The starting design was a nanobody modelled against the CRISPR-associated endonuclease Cas2 from Micromonosporaceae, with both chains numbered sequentially and no antibody numbering scheme applied.

Target: MNRPVLVVYDIVNDRRRAEVRARLGPIADRFQYSGWLVPPEVNLTAARVVADLAAVAGPADRIHGHAPCPDCARRARWLPARQPHRLTRQPGWTAH

Starting design: EVQLVESGGGLVQAGGSLRLSCVASGISLSNNINAWYRQPPGNERDWVATIIRGYLKYADSVKGRFTVSRDNAKNTLYLQMNSLEPEDTATYYCWDYYNRIWGQGTLVTVSS

Here is the predicted structure of the unmutated complex.
Amino acid sequence: MNRPVLVVYDIVNDRRRAEVRARLGPIADRFQYSGWLVPPEVNLTAARVVADLAAVAGPADRIHGHAPCPDCARRARWLPARQPHRLTRQPGWTAH
Amino acid sequence: EVQLVESGGGLVQAGGSLRLSCVASGISLSNNINAWYRQPPGNERDWVATIIRGYLKYADSVKGRFTVSRDNAKNTLYLQMNSLEPEDTATYYCWDYYNRIWGQGTLVTVSS
Repeated sequence: MNRPVLVVYDIVNDRRRAEVRARLGPIADRFQYSGWLVPPEVNLTAARVVADLAAVAGPADRIHGHAPCPDCARRARWLPARQPHRLTRQPGWTAH
Repeated sequence: EVQLVESGGGLVQAGGSLRLSCVASGISLSNNINAWYRQPPGNERDWVATIIRGYLKYADSVKGRFTVSRDNAKNTLYLQMNSLEPEDTATYYCWDYYNRIWGQGTLVTVSS
């Protein structure tokens, strides 16, 4: 089942936070300082994404992953409304 | 045994082109998540490009200059680098997401 995965985290250590960004950048698009969207084309579950990030997390870090259904994803809202925050396809990816 | 082996690095003048290859053994690259990273001298490893099922993503610094591709019959990932700049000097690494495996890297040096 291909769903987007919304990833958010609380990581205060600069080195660990940079490592989490390095693992997410190749497969996800950043929408906020500590928020990322893994598009459904990547075909990863929330469980898999969080498990992969856990390898670099410390004991005080918090990482959340959610895979909203298509209807729930379409109900997402943003502020400011003109900025693209999509829980489906992100502009950084191109089809080939 | 699973391996990724990069090749094609070398010395090239600014404005030049270079094509890197990453040959996989022990796994199939088909329908996998593969990426190129680079590590400039004295710096951390930076993401360059990702390919997944015919979808592509590029770091902003290389968009329009670099192209990632995959040949499933040869089980090989490619990085075509055009309009090279001295800032592209780095060791380039191939990455496989599912197996968490890096290649050994291939050095690219861009002279001005």

The binder's CDR2 ran along the target's W93–H96 stretch and reached G25–D29, where framework residues Y37 and W47 also rested on target P26. CDR1 touched target L44, and CDR3 faced the target's helical R48 and D52. All structures and effects on binding were computed, not measured. Each mutant was built on, and compared with, the best design so far, called the reference.

The first mutant carried G54→T and K57→Y in CDR2. G54 had shared a backbone hydrogen bond with target H96, while K57 had bonded to the backbone of target G25 and A28 and formed a salt bridge with D29. This variant was predicted to be a far weaker binder than the reference. No reliable pose emerged, perhaps because tyrosine could not reproduce lysine's polar contacts, although threonine may have contributed.

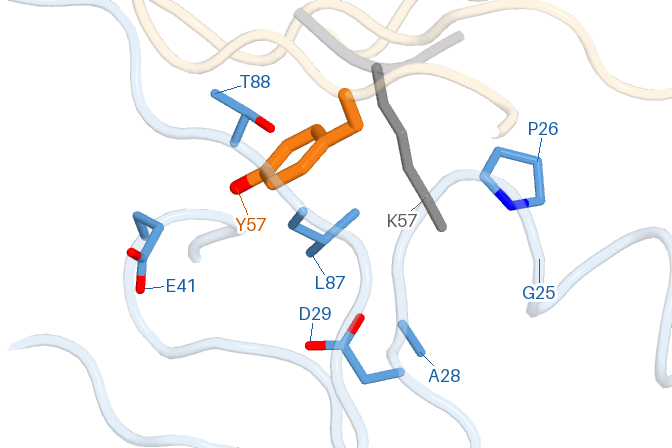
K57→Y near target G25, A28 and D29, with the old side chain gray, the new one orange and target residues blue. Throughout, dashed lines are the polar contacts of just the one model drawn; the text follows the consensus of the predictions, so the two can differ.

The next combined I33→A in CDR1, Y55→W in CDR2 and Y97→F in CDR3. On the target, I33 had touched L44; Y55 had lain against E41, R89, W93 and A95; and Y97 had packed on I27, L44 and R48 and hydrogen-bonded to D52. Bearing these substitutions, the binder was predicted to bind much more strongly, and it became the reference. A33 met target V42, W55 covered T88, R89 and W93–A95, and F97 retained I27 while bonding to R48 through its backbone. The broader indole ring may have suited the target's loop surface, but no substitution was tested alone.

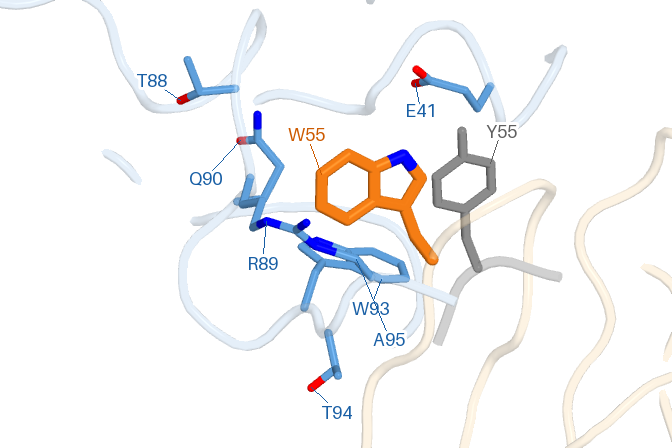
Y55→W among target T88, R89 and W93–A95.

N31→G in CDR1 was paired with G54→D. N31 had only grazed target E41 and N43, and G54 still bonded to H96. Given these substitutions, the binder was expected to bind far worse. G31 made no stable contact, D54 merely brushed target A95 and H96, and binder L56 lost its backbone bond to T94, suggesting that CDR2 had peeled away from this stretch.

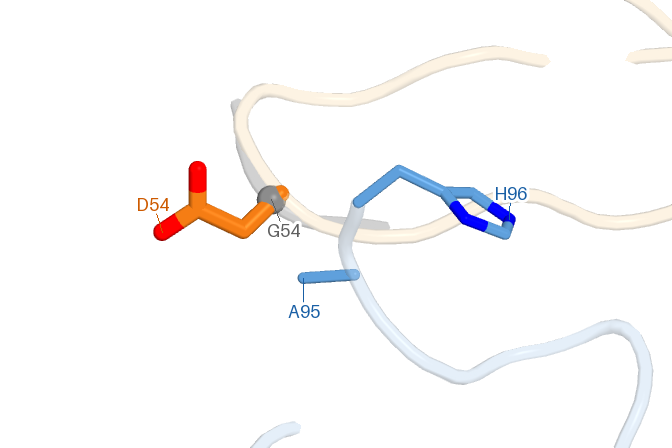
G54→D beside target A95 and H96, with the old binder superposed on the new pose.

Another mutant joined G54→S and L56→I in CDR2 with Y98→Q in CDR3. G54 and L56 had paired with the target backbone at H96 and T94, while Y98 had packed on N43 and bonded through its backbone to R48. The complex was predicted to form much less readily. Q98 bonded to the backbone of target V42, but S54 and I56 disengaged, and binder W55 moved from W93 towards I27 and P39. The loss of backbone pairing probably outweighed the new bond.

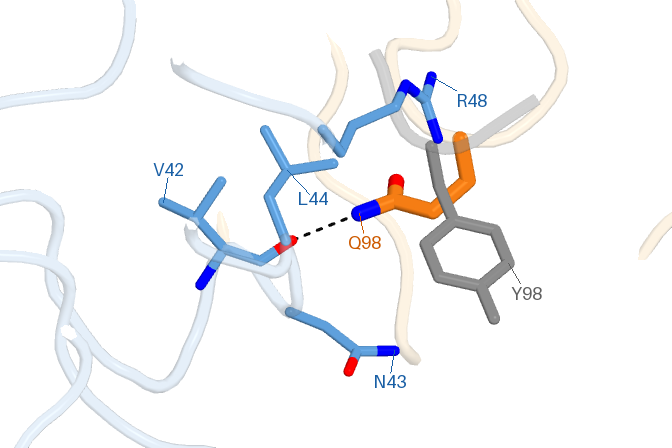
Y98→Q near target V42, N43 and R48.

G54→D and Y98→Q were then combined, replacing the residues that met target H96 and target N43 and R48, respectively. Predicted affinity worsened. Q98 kept the R48 bond and added one to the V42 backbone, whereas D54 had no lasting contact, so the cost plausibly lay in CDR2.

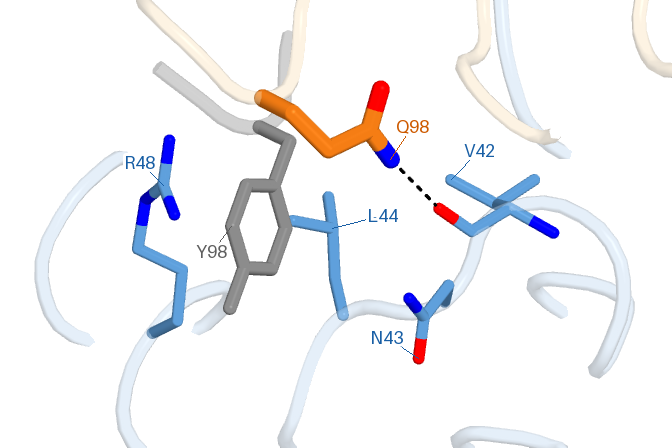
Y98→Q with target V42, N43, L44 and R48.

K57→W was tried with R100→Y in CDR3. K57 had bonded to the backbone of target G25 and A28, and R100 had formed a salt bridge with target D52 while lying against the like-charged R48. The variant was predicted to be a much weaker binder. It could not be placed with confidence, possibly because both charged anchors had become bulky, neutral rings.

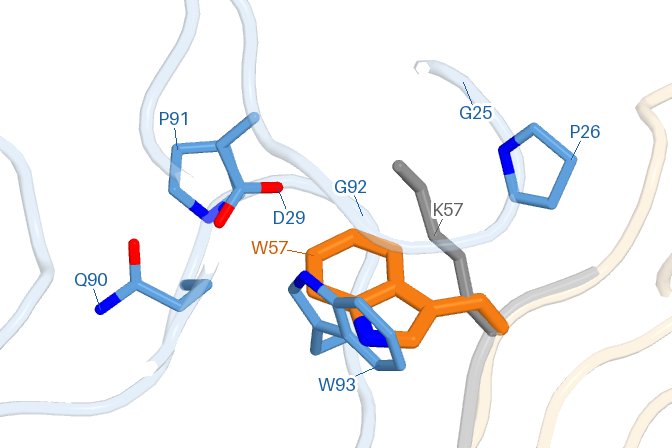
K57→W near target G25, P26 and W93, with the variant superposed on the earlier pose.

The following mutant carried W55→S, Y98→L and R100→D. On the target, W55 had covered the surface around R89 and W93, Y98 had touched N43, and R100 had paired with D52. With these substitutions, the binder was computed to bind far less strongly. Its position was unresolved. Serine offered little packing surface, and aspartate may have been repelled by target D52, but these effects could not be separated.

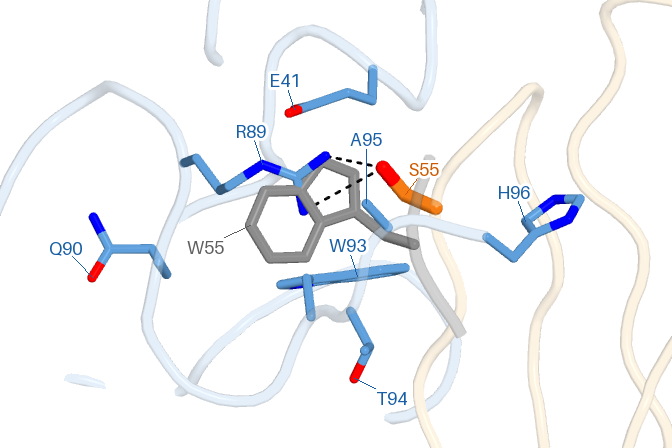
W55→S near target R89 and W93–A95.

G54→D and Y98→Q returned alongside R100→Y, altering the residues that had contacted target H96, N43 and D52, respectively. The binder was expected to bind worse. D54 preserved the H96 bond and Q98 reached the target V42 backbone, but Y100 only packed on R48, to which binder F97 and Q98 no longer bonded. A looser CDR3 attachment seemed the likely cause.

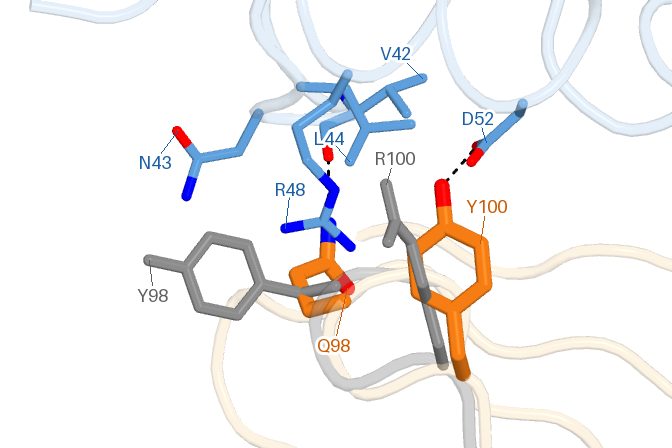
Y98→Q and R100→Y facing target V42, N43, R48 and D52.

N31→H was combined with R100→K. N31 had lain at the margin near target E41 and N43, while R100 had engaged R48 and D52. The modelled complex formed less readily. Neither new residue held a contact, and the pose shifted, breaking the bond between binder G54 and target H96. Lysine retained the charge but lacked arginine's flat guanidinium group, which may have mattered here, though histidine's role remained unknown.

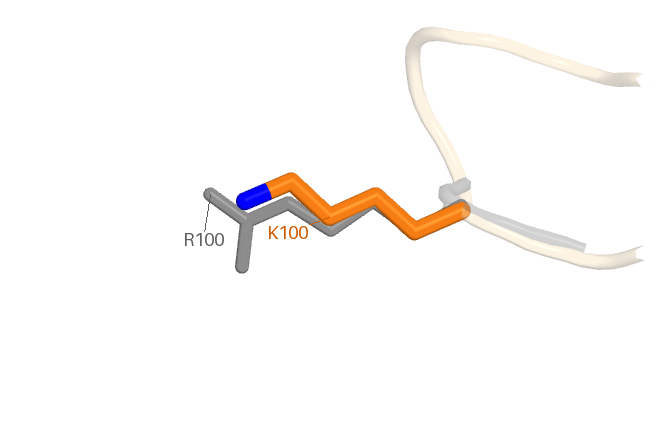
R100→K, with the old binder superposed on the new pose and no target residue near enough to be drawn.

G54→S, L56→I and K57→I all fell in CDR2, where the original residues had bonded to the target backbone at H96, at T94, and at G25 and A28, respectively. Predicted affinity fell sharply. No dependable pose was found. Isoleucine's side chain cannot donate hydrogen bonds, so the lost lysine was a plausible culprit, although its neighbours had changed too.

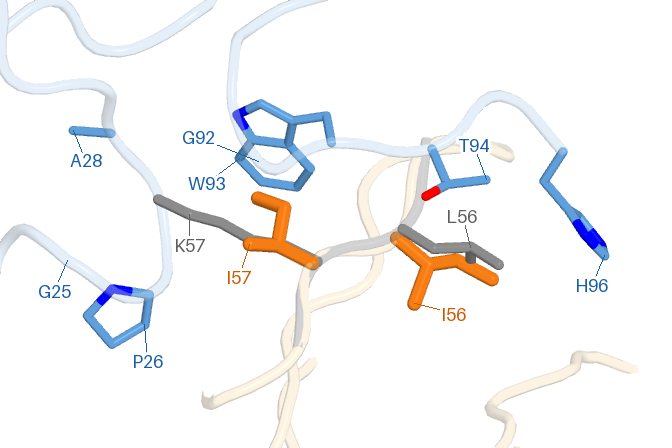
K57→I and L56→I near target G25, A28, T94 and H96, with the variant superposed on the earlier pose.

G54→S was next paired with Y98→N, at the positions meeting target H96 and target N43 and R48. This variant was a weaker predicted binder than the reference. S54 kept the H96 bond, showing that glycine was not required for it. N98 bonded to the target N43 backbone and touched L44, but both it and binder F97 lacked the backbone bonds to R48, which may have explained the decline.

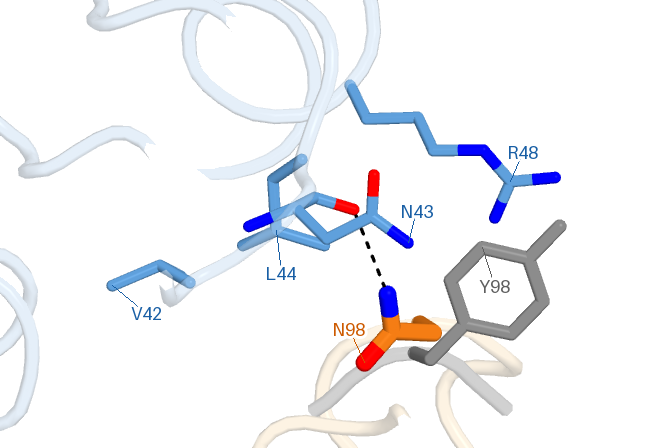
Y98→N among target V42, N43, L44 and R48.

G54→D was also tested with Y58→N in CDR2. G54 had bonded to target H96, whereas Y58 had scarcely reached G92. Bearing these substitutions, the binder was predicted to bind much less strongly. Neither replacement stayed in contact, and in the shifted pose binder I52 and W55 left target W93, while A33 left V42. Y58 may have supported the loop indirectly, but its contribution was not isolated.

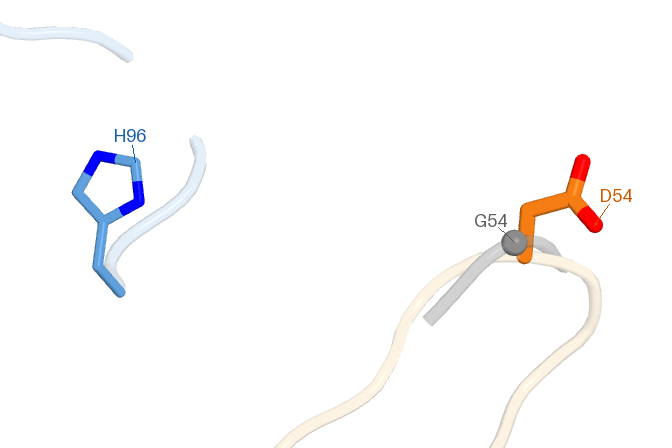
G54→D near target H96.

A further CDR2 mutant carried T50→W, G54→T and K57→R. T50 had bonded to the backbone of target P26 and packed on P26 and W93, G54 had bonded to H96, and K57 to G25 and A28. The binder was expected to bind far worse. The prediction settled on no clear pose. Tryptophan may have crowded the small threonine site, leaving it uncertain whether arginine alone could replace lysine.

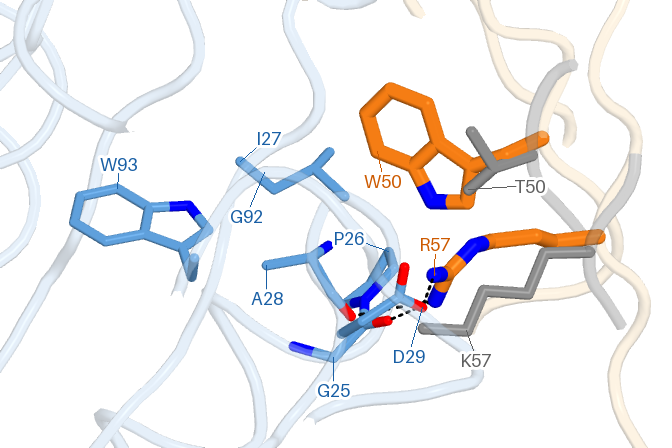
K57→R and T50→W beside target G25–D29 and W93.

R53→D and Y58→R in CDR2 accompanied F97→E in CDR3. R53 and Y58 had skimmed target E41 and G92, while F97 had packed on I27 and bonded through its backbone to R48. The complex was predicted to form far less readily. D53 lay against target E41, and R58 grazed T94. E97 gained a salt bridge with target R23 but sat against hydrophobic I27 and L44 and near D52. Charge repulsion and partial burial of a carboxylate probably outweighed that gain.

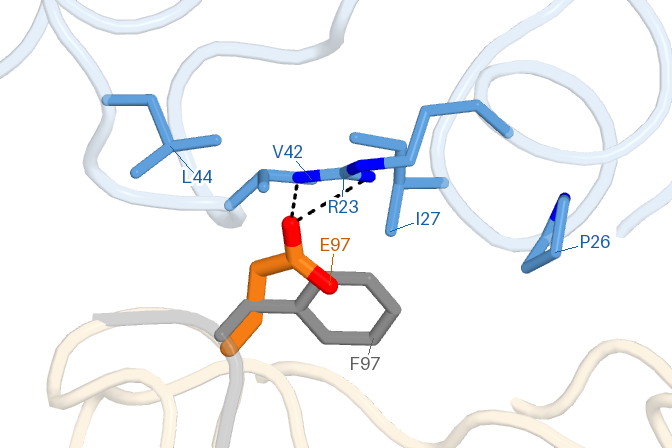
F97→E among target R23, I27 and L44.

A33→I restored the starting CDR1 residue, together with L56→D and R100→Y. On the target, A33 had touched V42, L56 had bonded to T94 and packed on H96, and R100 had paired with D52. Computed affinity worsened greatly. With no trustworthy pose, crowding at position 33, a charge replacing a packing side chain and the lost salt bridge all remained possible causes.

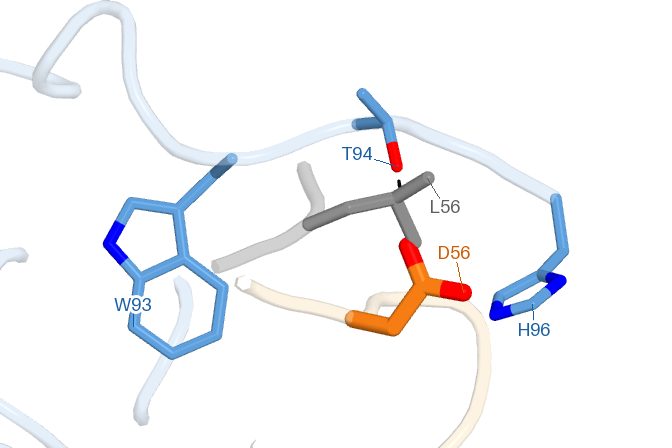
L56→D near target W93, T94 and H96.

L56→I and R100→Y were then tried as a pair, replacing the leucine at target T94 and H96 and the arginine at R48 and D52. The variant was predicted to be a far weaker binder. I56 preserved leucine's contacts, and Y100 packed on target R48 and D52 without a salt bridge. That loss was the most visible change, though the contacts did not fully explain so large a decline.

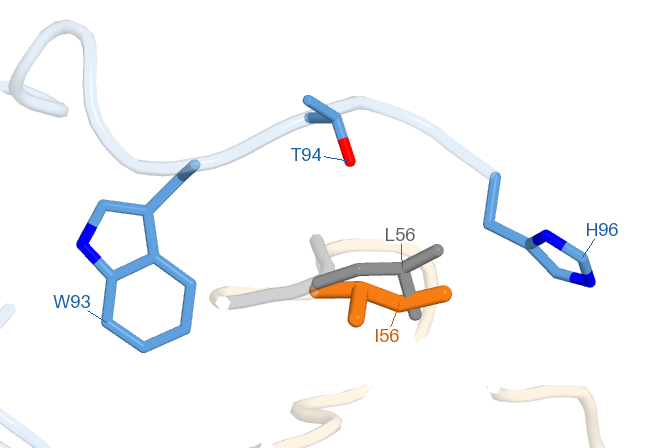
L56→I alongside target W93, T94 and H96.

L29→I in CDR1 was combined with I52→A in CDR2. L29 had made no stable target contact, while I52 had packed on E41, V42 and W93. With these substitutions, the binder was predicted to bind more strongly, and it became the reference. I29 remained out of contact and A52 touched only target E41. The pose shifted: binder G54 released H96, W55 moved from W93 and A95 to I27 and A28, and N31 gained a backbone bond to N43. The smaller alanine may have permitted a better fit, but similar shifts had accompanied losses, so the contacts alone did not explain the gain.

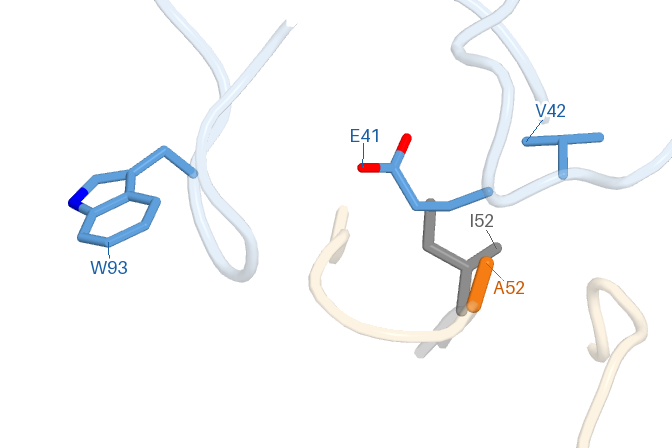
I52→A near target E41, V42 and W93.

N31→G, G54→D and Y98→Q were introduced into this reference. N31 and Y98 had bonded through their backbones to target N43 and R48, while G54 now only brushed Q90 and P91. The binder was expected to bind better, and the substitutions were kept. G31 retained the N43 bond, and Q98 retained R48 while bonding to the backbone of V42 and N43 and packing on L44. Binder A52 gained contact with target V42, and R53 and W55 with E41, although D54 also lay near that like charge. All three substitutions had appeared in unfavourable mutants; here position 54 had no H96 bond to lose, which may have let glutamine's contacts tell.

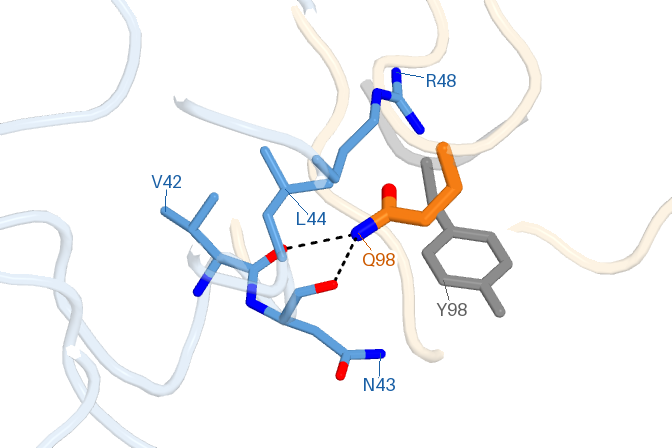
Y98→Q against target V42, N43, L44 and R48.

This mutant was the best overall, with a confidently modelled interface and far stronger predicted binding than the starting design. It carried L29→I, N31→G, I33→A, I52→A, G54→D, Y55→W, Y97→F and Y98→Q.

Final design: EVQLVESGGGLVQAGGSLRLSCVASGISISGNANAWYRQPPGNERDWVATIARDWLKYADSVKGRFTVSRDNAKNTLYLQMNSLEPEDTATYYCWDFQNRIWGQGTLVTVSS

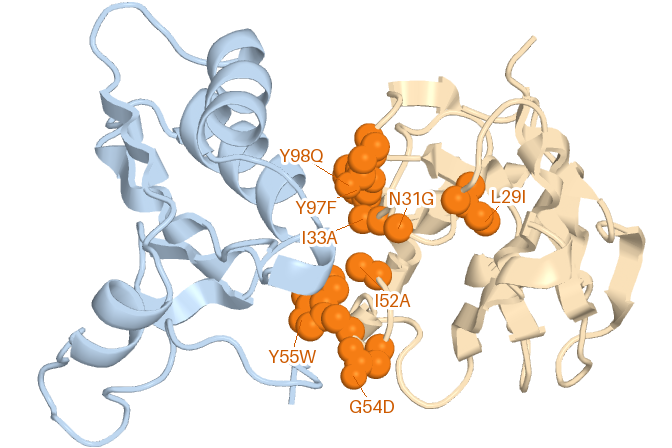
The final complex, with the target pale blue, the binder pale orange and side chains differing from the start as orange spheres.

Although substitutions were always tested in groups, the predictions favoured a recognisable pattern. Target G25–A28 was best met by hydrogen-bond donors, binder T50 and K57, with W47 resting on P26. The target's hydrophobic surface suited aromatic side chains: tryptophan at binder position 55 across I27, P39, V42 and W93, and phenylalanine at 97 on I27. Small alanines at 33 and 52 fitted against target V42, glutamine at 98 engaged the V42–N43 backbone, and arginine at 100 paired with target D52. Backbone bonds from binder positions 31, 97 and 98 to target N43 and R48 completed the interface.

The predictions disfavoured every mutant that replaced K57 or R100, even with another positive residue, as well as those with bulk at 50, serine at 55 or a carboxylate at 56 or 97. Position 54 depended on context: glycine was favoured while CDR2 paired with target H96, and aspartate was accommodated once the pose had moved.